Student: The target is the Hus5 protein, with this sequence: MEFTEDYPSKPPKCKFAQVHGKPLFHPNVYPSGTVCLSILNEDEDWKPAITIRQILLGIQDLLDNPNAASPAQEEPYRLFSTDKTEYLRRVKKQVSEVAGGAQTG

The starting design is a 64-residue minibinder: SIKEEVRREAEEKYEKSREKFNKALEEVEKIGGKDKKKLSKALDEALNLLIVMLYYRTVLKELQ

Backbone model:
């Protein structure tokens, strides 16, 4: 999560770190790793009073409940919509890489 | 039943990761804007824990 000089007037840029050059596998995360969430968008619901806790809880909810109205990565969105079993397999594989620490191999 | 054992283990791991996430939140709030490098590290930890929680939450949803 990156705090710019314009924070809190503008939202922080929330990016998931890439693992092995791959963005986080999620329908609402852009290929850059940037989280697509309305409270993180200055043109939508961002307010300077929003706390980091509220941001993290908002991201938690987004991860648990993908937003079909805001697809940011086509492949995760497609799998979430059409092949839930493969979607979950990809999520589990990704978590193993993250939870196992910062392995580069 | 095997499914009940998997669910119980996933619940325990979910709760453990949730507790770690709550501690990471407390650390983020304690740091505030004092040290951007320390804050960034604490935020990365919190985000990683959200991913772990997503895994176990997803497993639990499938085993309902």
């Amino acid at each position: 999560m990156e705090f710019t000089e314009d924070y809190p007037s503008k939202p922080p840029k929330c990016k998931f770190a890439q693992v092995h050059g791959k963005p986080l596998f999620h329908p609402n995360v852009y290929p850059s790793g940037t989280v697509c969430l309305s409270i993180l968008n200055e043109d939508e619901d961002w307010k300077p009073a929003i706390t980091i806790r509220q941001i993290l809880l908002g991201i938690q909810d987004l991860l648990d409940n993908p937003n079909a109205a805001s697809p940011a990565q086509e492949e995760p969105y497609r799998l979430f919509s059409t092949d839930k079993t493969e979607y979950l397999r990809r999520v589990k594989k990704q978590v193993s890489e993250v939870a196992g620490g910062a392995q580069t191999g | 039943s095997i499914k009940e054992e998997v669910r119980r283990e996933a619940e325990e791991k979910y709760e453990k990761s949730r507790e770690k996430f709550n501690k990471a939140l407390e650390e983020v709030e304690k740091i505030g804007g004092k040290d951007k490098k320390k804050l960034s590290k604490a935020l990365d930890e919190a985000l990683n824990l959200l991913i772990v929680m997503l895994y176990y939450r997803t497993v639990l949803k499938e085993l309902q």

How does it sit?

Tutor: Its second helix makes most of the contacts, with Leu39, Leu43, Leu47, Leu50, Ile51 and Leu54 along a largely hydrophobic target surface that includes Phe3, Phe16, Leu56 and Leu63. Near that helix's end, binder Glu62 forms a salt bridge with target Lys92. The first helix adds Phe21, Leu25 and Val28. Every structure and binding outcome here is computed, not measured.

Student: What happens with Phe21→Met + Leu43→Asp in the binder?

Tutor: It ranks far worse, and no reliable bound structure emerges. Phe21 originally touches target Leu56 and Leu57, and Leu43 touches target Met1, Phe3 and Leu56. Burying a charge among those oily groups is probably costly, though either mutation could contribute.

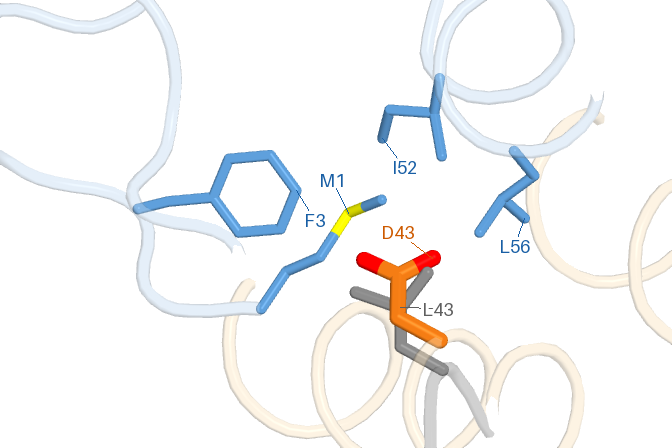
Leu43→Asp near target Met1, Phe3 and Leu56, with the old side chain gray, the new one orange and target residues blue. The close-ups each come from a single predicted structure, whose polar contacts are dashed; the discussion ignores those that don't recur across predictions.

Student: And Leu50→Val + Tyr55→Gln?

Tutor: This variant ranks worse. Val50 keeps target Gln60 but trades Ile59 for Leu63, while Gln55 keeps target Val95 and loses Lys92. Both side chains shrink, so they may cover the surface less fully.

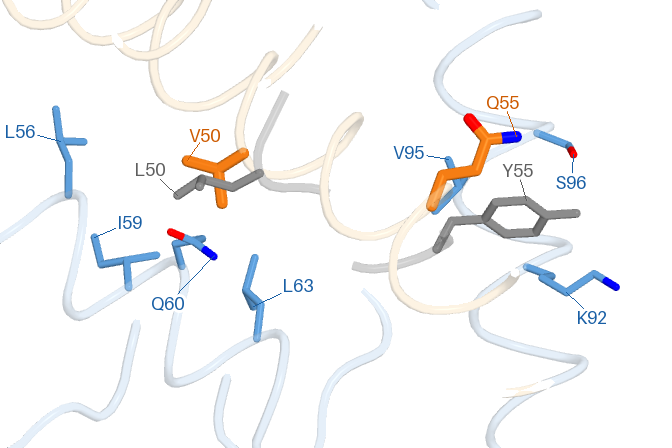
Leu50→Val and Tyr55→Gln with target Ile59, Gln60, Lys92 and Val95.

Student: What about Glu29→Asp + Gly33→Met?

Tutor: The pair ranks better and becomes the running best. Glu29 only grazes target Arg53, whereas the shorter Asp forms a salt bridge with it. In the binder's loop, Met33 reaches target Phe3 and Tyr7, where glycine has no side chain to offer. Either gain could account for the improvement.

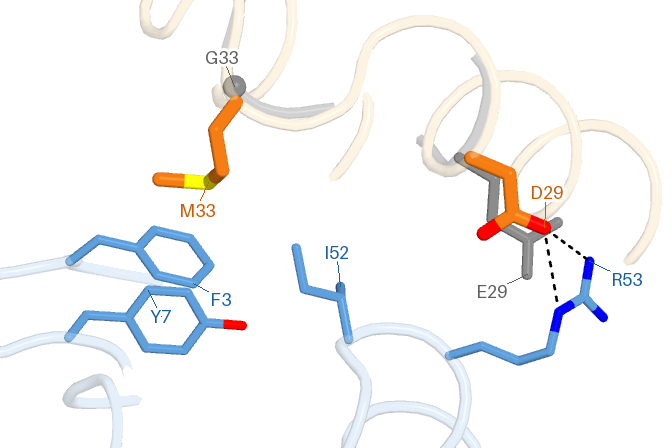
Gly33→Met and Glu29→Asp beside target Phe3, Tyr7 and Arg53.

Student: On that design, how does Ile2→Arg + Met33→Asp + Leu54→Lys + Glu62→Leu do?

Tutor: It ranks worse. Asp33 gives up the aromatic contacts, and Lys54 exchanges target Val91 for His26, bringing a charge beside Leu63. Leu62 keeps target Leu88 and touches Lys84, but loses the Lys92 salt bridge. Binder position 2 makes no lasting contact either way. The mutations' separate effects are unclear.

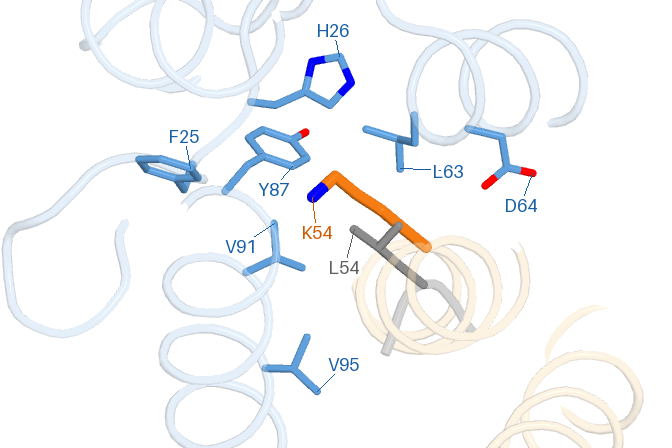
Leu54→Lys among target His26, Leu63 and Val91.

Student: Asp29→Gly + Thr58→Glu?

Tutor: Also worse than the running best. Glycine removes the salt bridge to target Arg53 and tends to destabilize helices. On the second helix, Thr58 touches target Leu88, Val91 and Lys92, but Glu retains only Leu88, perhaps because its charge suits that mostly nonpolar spot poorly.

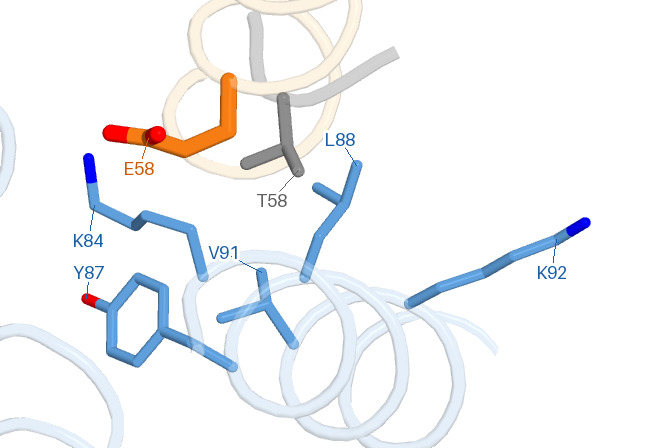
Thr58→Glu near target Leu88, Val91 and Lys92.

Student: Suppose we take Phe21→Leu + Leu47→Val.

Tutor: The design ranks worse. Both side chains lose target Leu56: Leu21 merely brushes Gln60, and Val47 holds only Phe16. Both remain hydrophobic, so shape or reach may be what is missing.

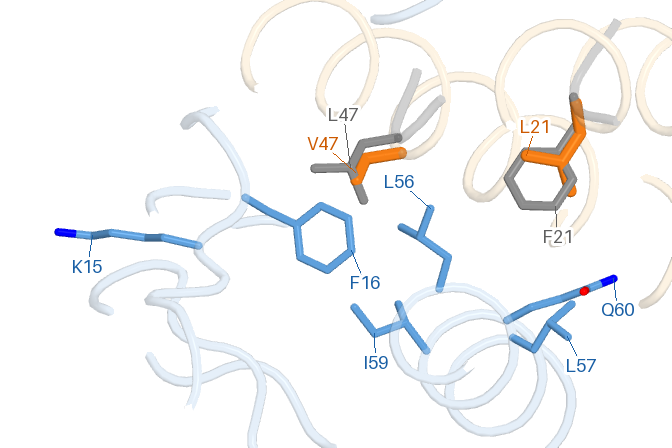
Leu47→Val and Phe21→Leu around target Phe16, Leu56 and Gln60.

Student: How about Leu43→Val + Leu47→Gln?

Tutor: The ranking is about the same, so the running best stays. Val43 keeps target Met1 but loses Phe3 and Leu56. Gln47 also loses Leu56, yet still lies against target Phe16 and hydrogen-bonds to the backbone of Lys15. That bond may offset the lost packing.

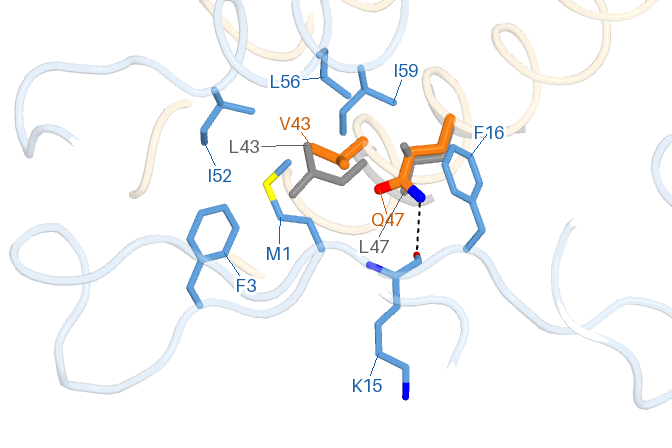
Leu47→Gln and Leu43→Val with target Met1, Lys15, Phe16 and Leu56.

Student: What does Leu39→Val + Glu62→Val do?

Tutor: It ranks worse. Val39 keeps target Phe3 but no longer reaches Ile52. Val62 keeps target Leu88 while losing both packing and the salt bridge at Lys92. Valine's short reach and weaker preference for helices could matter at either site.

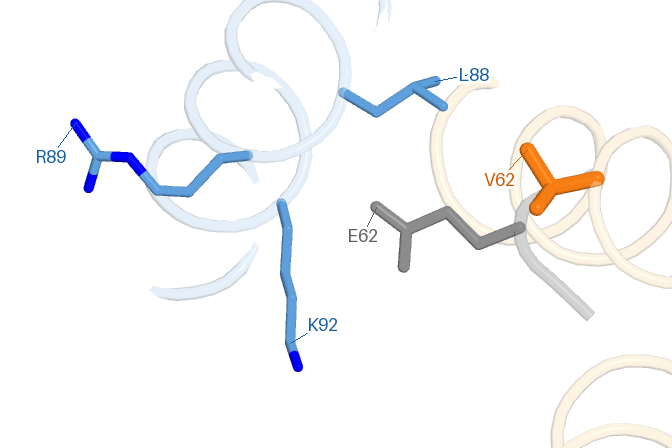
Glu62→Val beside target Leu88, Arg89 and Lys92.

Student: And Leu25→Phe + Leu54→Val?

Tutor: It comes out roughly level and is not carried forward. Phe25 touches target Arg53 and Leu56 as leucine does, and Val54 keeps target Leu63 while swapping Val91 for Asp64. Binder Ser40 and Asp44 gain hydrogen bonds to the backbone of target Met1, possibly balancing losses on the first helix, including Asp29's salt bridge.

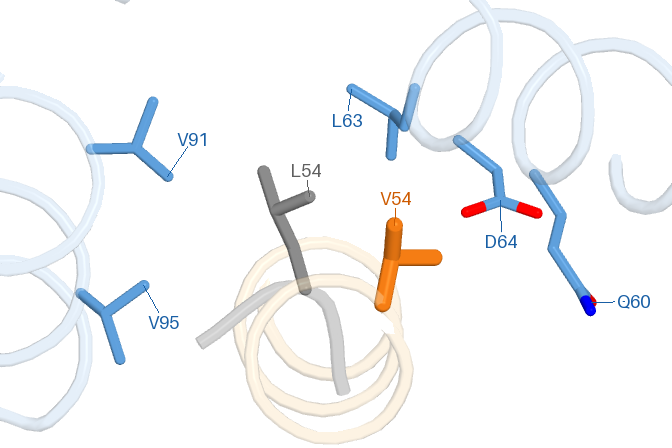
Leu54→Val near target Leu63, Asp64 and Val91.

Student: What of Phe21→Tyr + Lys36→Ala?

Tutor: That ranks worse. Tyr21 hardly meets target Leu56, and position 36 has no stable contact before or after. The binder shifts, with its Leu25 and Ala46 leaving target Leu56 too. Tyrosine's hydroxyl may fit poorly against this oily patch.

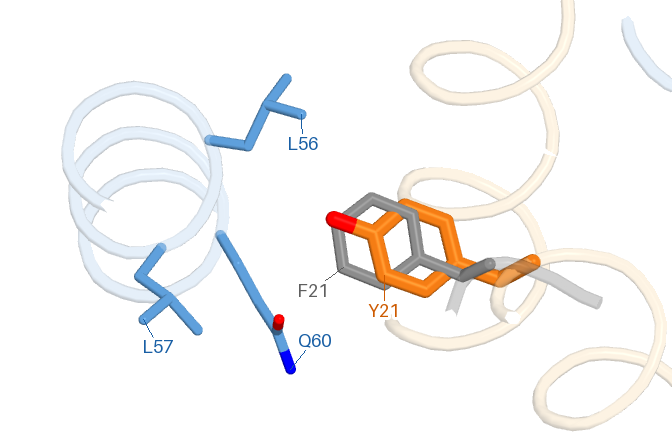
Phe21→Tyr with target Leu56, Leu57 and Gln60.

Student: Leu50→Tyr + Ile51→Gln + Met53→Leu + Arg57→His?

Tutor: Far worse, with no dependable pose to inspect. In the running best, Leu50 touches target Ile59 and Gln60, Ile51 touches target Phe16, Val95 and Val98, Met53 skims target Gln60, and Arg57 pairs with target Asp64. Crowding at 50, polarity at 51 and a lost positive charge at 57 are all plausible causes.

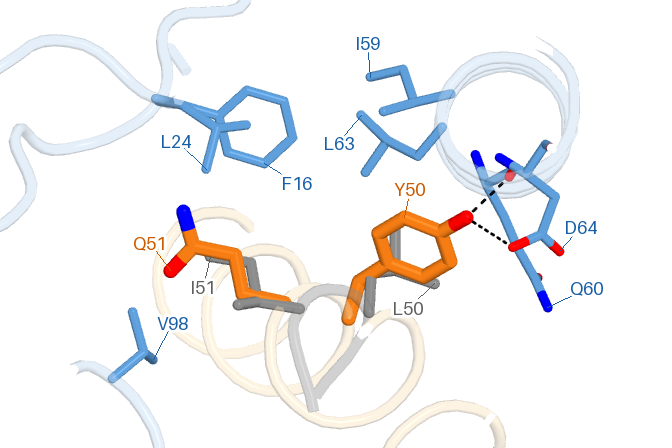
Ile51→Gln and Leu50→Tyr among target Phe16, Ile59, Gln60 and Val98.

Student: How does Lys36→Leu + Leu43→Ala + Leu47→Met + Ile51→Leu fare?

Tutor: It ranks better, and all four mutations join the running best. Leu36 makes new contacts with target Phe3 and Tyr7, while Ala43 retains only target Met1. The flexible Met47 leaves target Leu56 but spans Met1, Cys14, Phe16 and Ile59. Leu51 keeps target Phe16 and Val98, exchanging Val95 for Leu24. Binder Ser40 also hydrogen-bonds to the backbone of target Met1. The combination seems to fit the target's loops more closely, though no single mutation can take the credit.

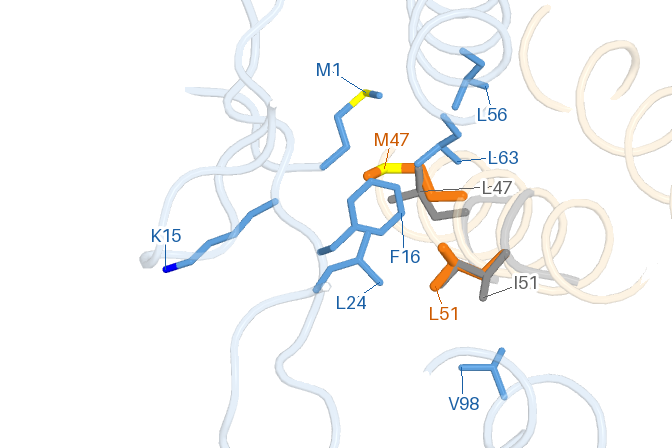
Leu47→Met and Ile51→Leu with target Met1, Phe16, Leu24 and Val98.

Student: From there, what about Tyr55→Met + Glu62→Val?

Tutor: This one ranks worse. Tyr55 lies across target Lys92, Val95 and Ser96, whereas Met touches Val95 and Val98. Val62 touches target Leu88 in place of the Lys92 salt bridge. Both positions thus let go of that lysine, which may explain the drop.

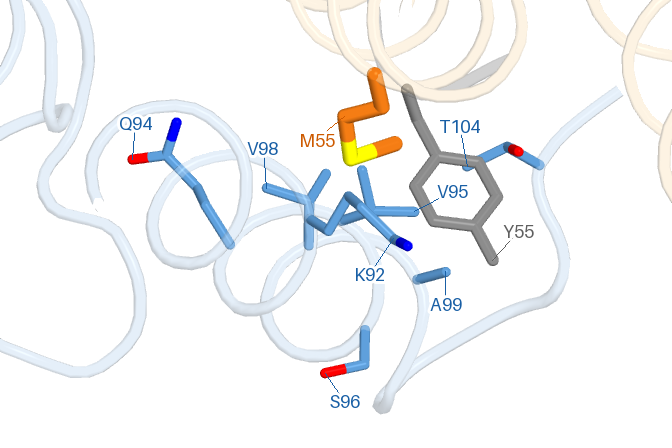
Tyr55→Met near target Lys92, Val95, Ser96 and Val98.

Student: And Met33→Val + Leu51→Phe?

Tutor: The result ranks worse. Val33 keeps target Tyr7 but loses Pro8. Phe51 keeps target Phe16 and Leu24 but loses Val98, and binder Arg57's salt bridge disappears. A rigid ring may fit here less well than leucine, or the loop may need methionine's length.

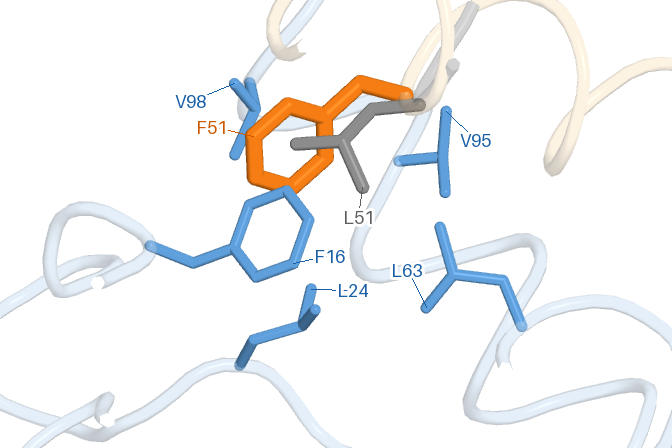
Leu51→Phe among target Phe16, Leu24 and Val98.

Student: What happens with Leu25→His + Arg57→Ile?

Tutor: It ranks far worse. His25 stays against target Arg53 and Leu57 but loses Leu56. Since Phe is tolerated there, polarity is a likelier problem than size. Ile57 cannot form a salt bridge with target Asp64, and binder Asp29's bridge to target Arg53 goes too, so both helices are affected.

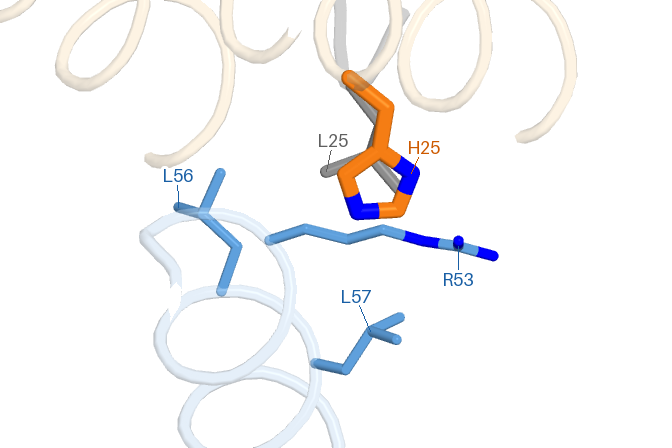
Leu25→His beside target Arg53, Leu56 and Leu57.

Student: Ser40→Pro + Val52→Gln?

Tutor: Worse than the running best. Pro40 still touches target Phe3, but lacks serine's hydrogen bond to the Met1 backbone and may distort the binder's helix. Val52 rests on target Ala99, which the polar Gln scarcely contacts.

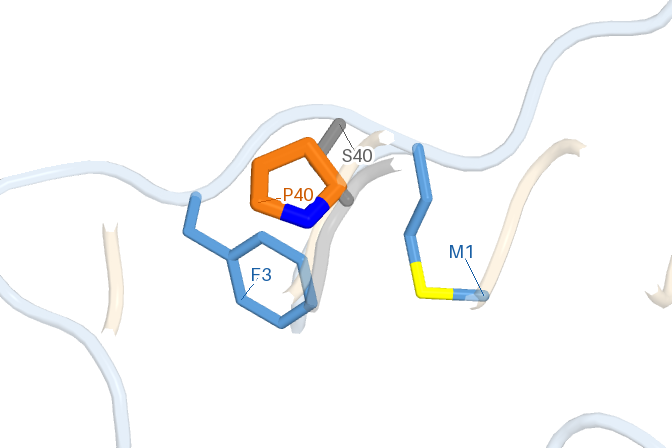
Ser40→Pro with target Met1 and Phe3.

Student: And Glu5→Arg + Glu62→Leu?

Tutor: This ranks better and is carried forward. Binder position 5 has no lasting target contact with either residue. Leu62 gives up the salt bridge but lies against target Leu88, Arg89 and Lys92, whose long side chains offer nonpolar surface despite their charged tips. That packing may be the gain, although an indirect effect of Arg5 is possible. Leu62 also appears in an earlier variant that ranks worse, but there it misses Arg89 and Lys92 and comes with other mutations.

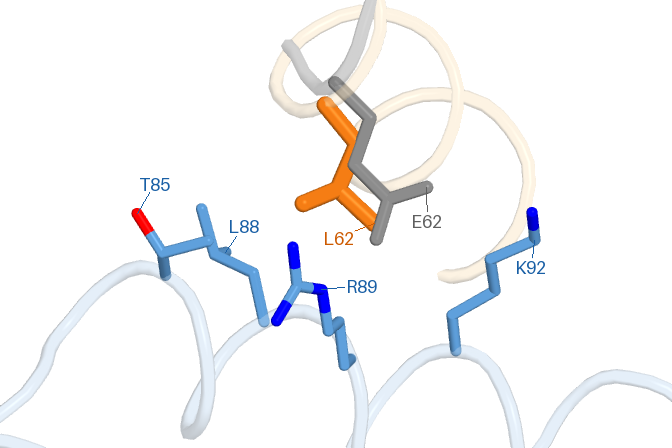
Glu62→Leu near target Leu88, Arg89 and Lys92.

Student: Which design is best overall?

Tutor: That last one, which ranks far better than the start and has a confidently predicted interface. It carries Glu5→Arg + Glu29→Asp + Gly33→Met + Lys36→Leu + Leu43→Ala + Leu47→Met + Ile51→Leu + Glu62→Leu.

Its sequence is: SIKERVRREAEEKYEKSREKFNKALEEVDKIGMKDLKKLSKAADEAMNLLLVMLYYRTVLKLLQ

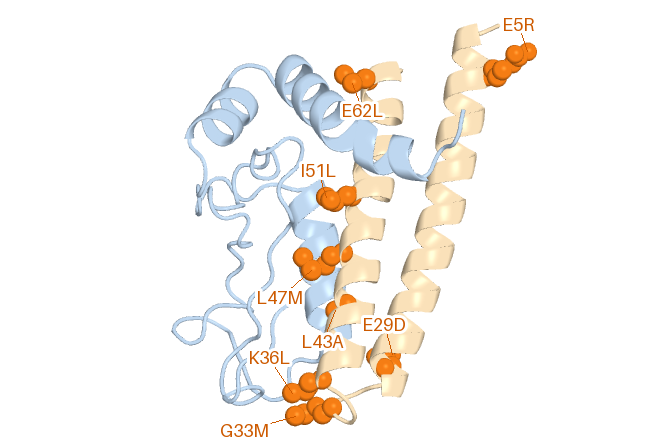
The final complex, with the target pale blue, the binder pale orange and side chains that differ from the start as orange spheres.

Student: So what does this target want from a binder?

Tutor: The predictions favor a long hydrophobic face, with the caveat that mutations always change in groups. At its center, binder Met47, Leu50, Leu51 and Leu54 cover target Phe16, Ile59, Leu24 and Leu63, while Phe21 and a nonpolar residue at 25 cover target Leu56. At one end, Met33, Leu36 and Leu39 meet the target's Phe3 and Tyr7 patch. At the other, Tyr55, Thr58 and Leu62 gather around target Lys92.

Polar groups are favored where they have partners: Asp29 with target Arg53, Arg57 with target Asp64, and Ser40 and Asp44 with the target's Met1 backbone. Binder position 43 can be small, and 47 tolerates a hydrogen-bonding Gln.

The predictions argue against replacing the binder's Phe21, Tyr55 or Arg57, placing charges at 33, 43, 54 or 58, or using polar residues at 25 or 51. Valine at 33, 39, 47, 50 or 62, glycine at 29 and proline at 40 also appear only in variants that rank worse.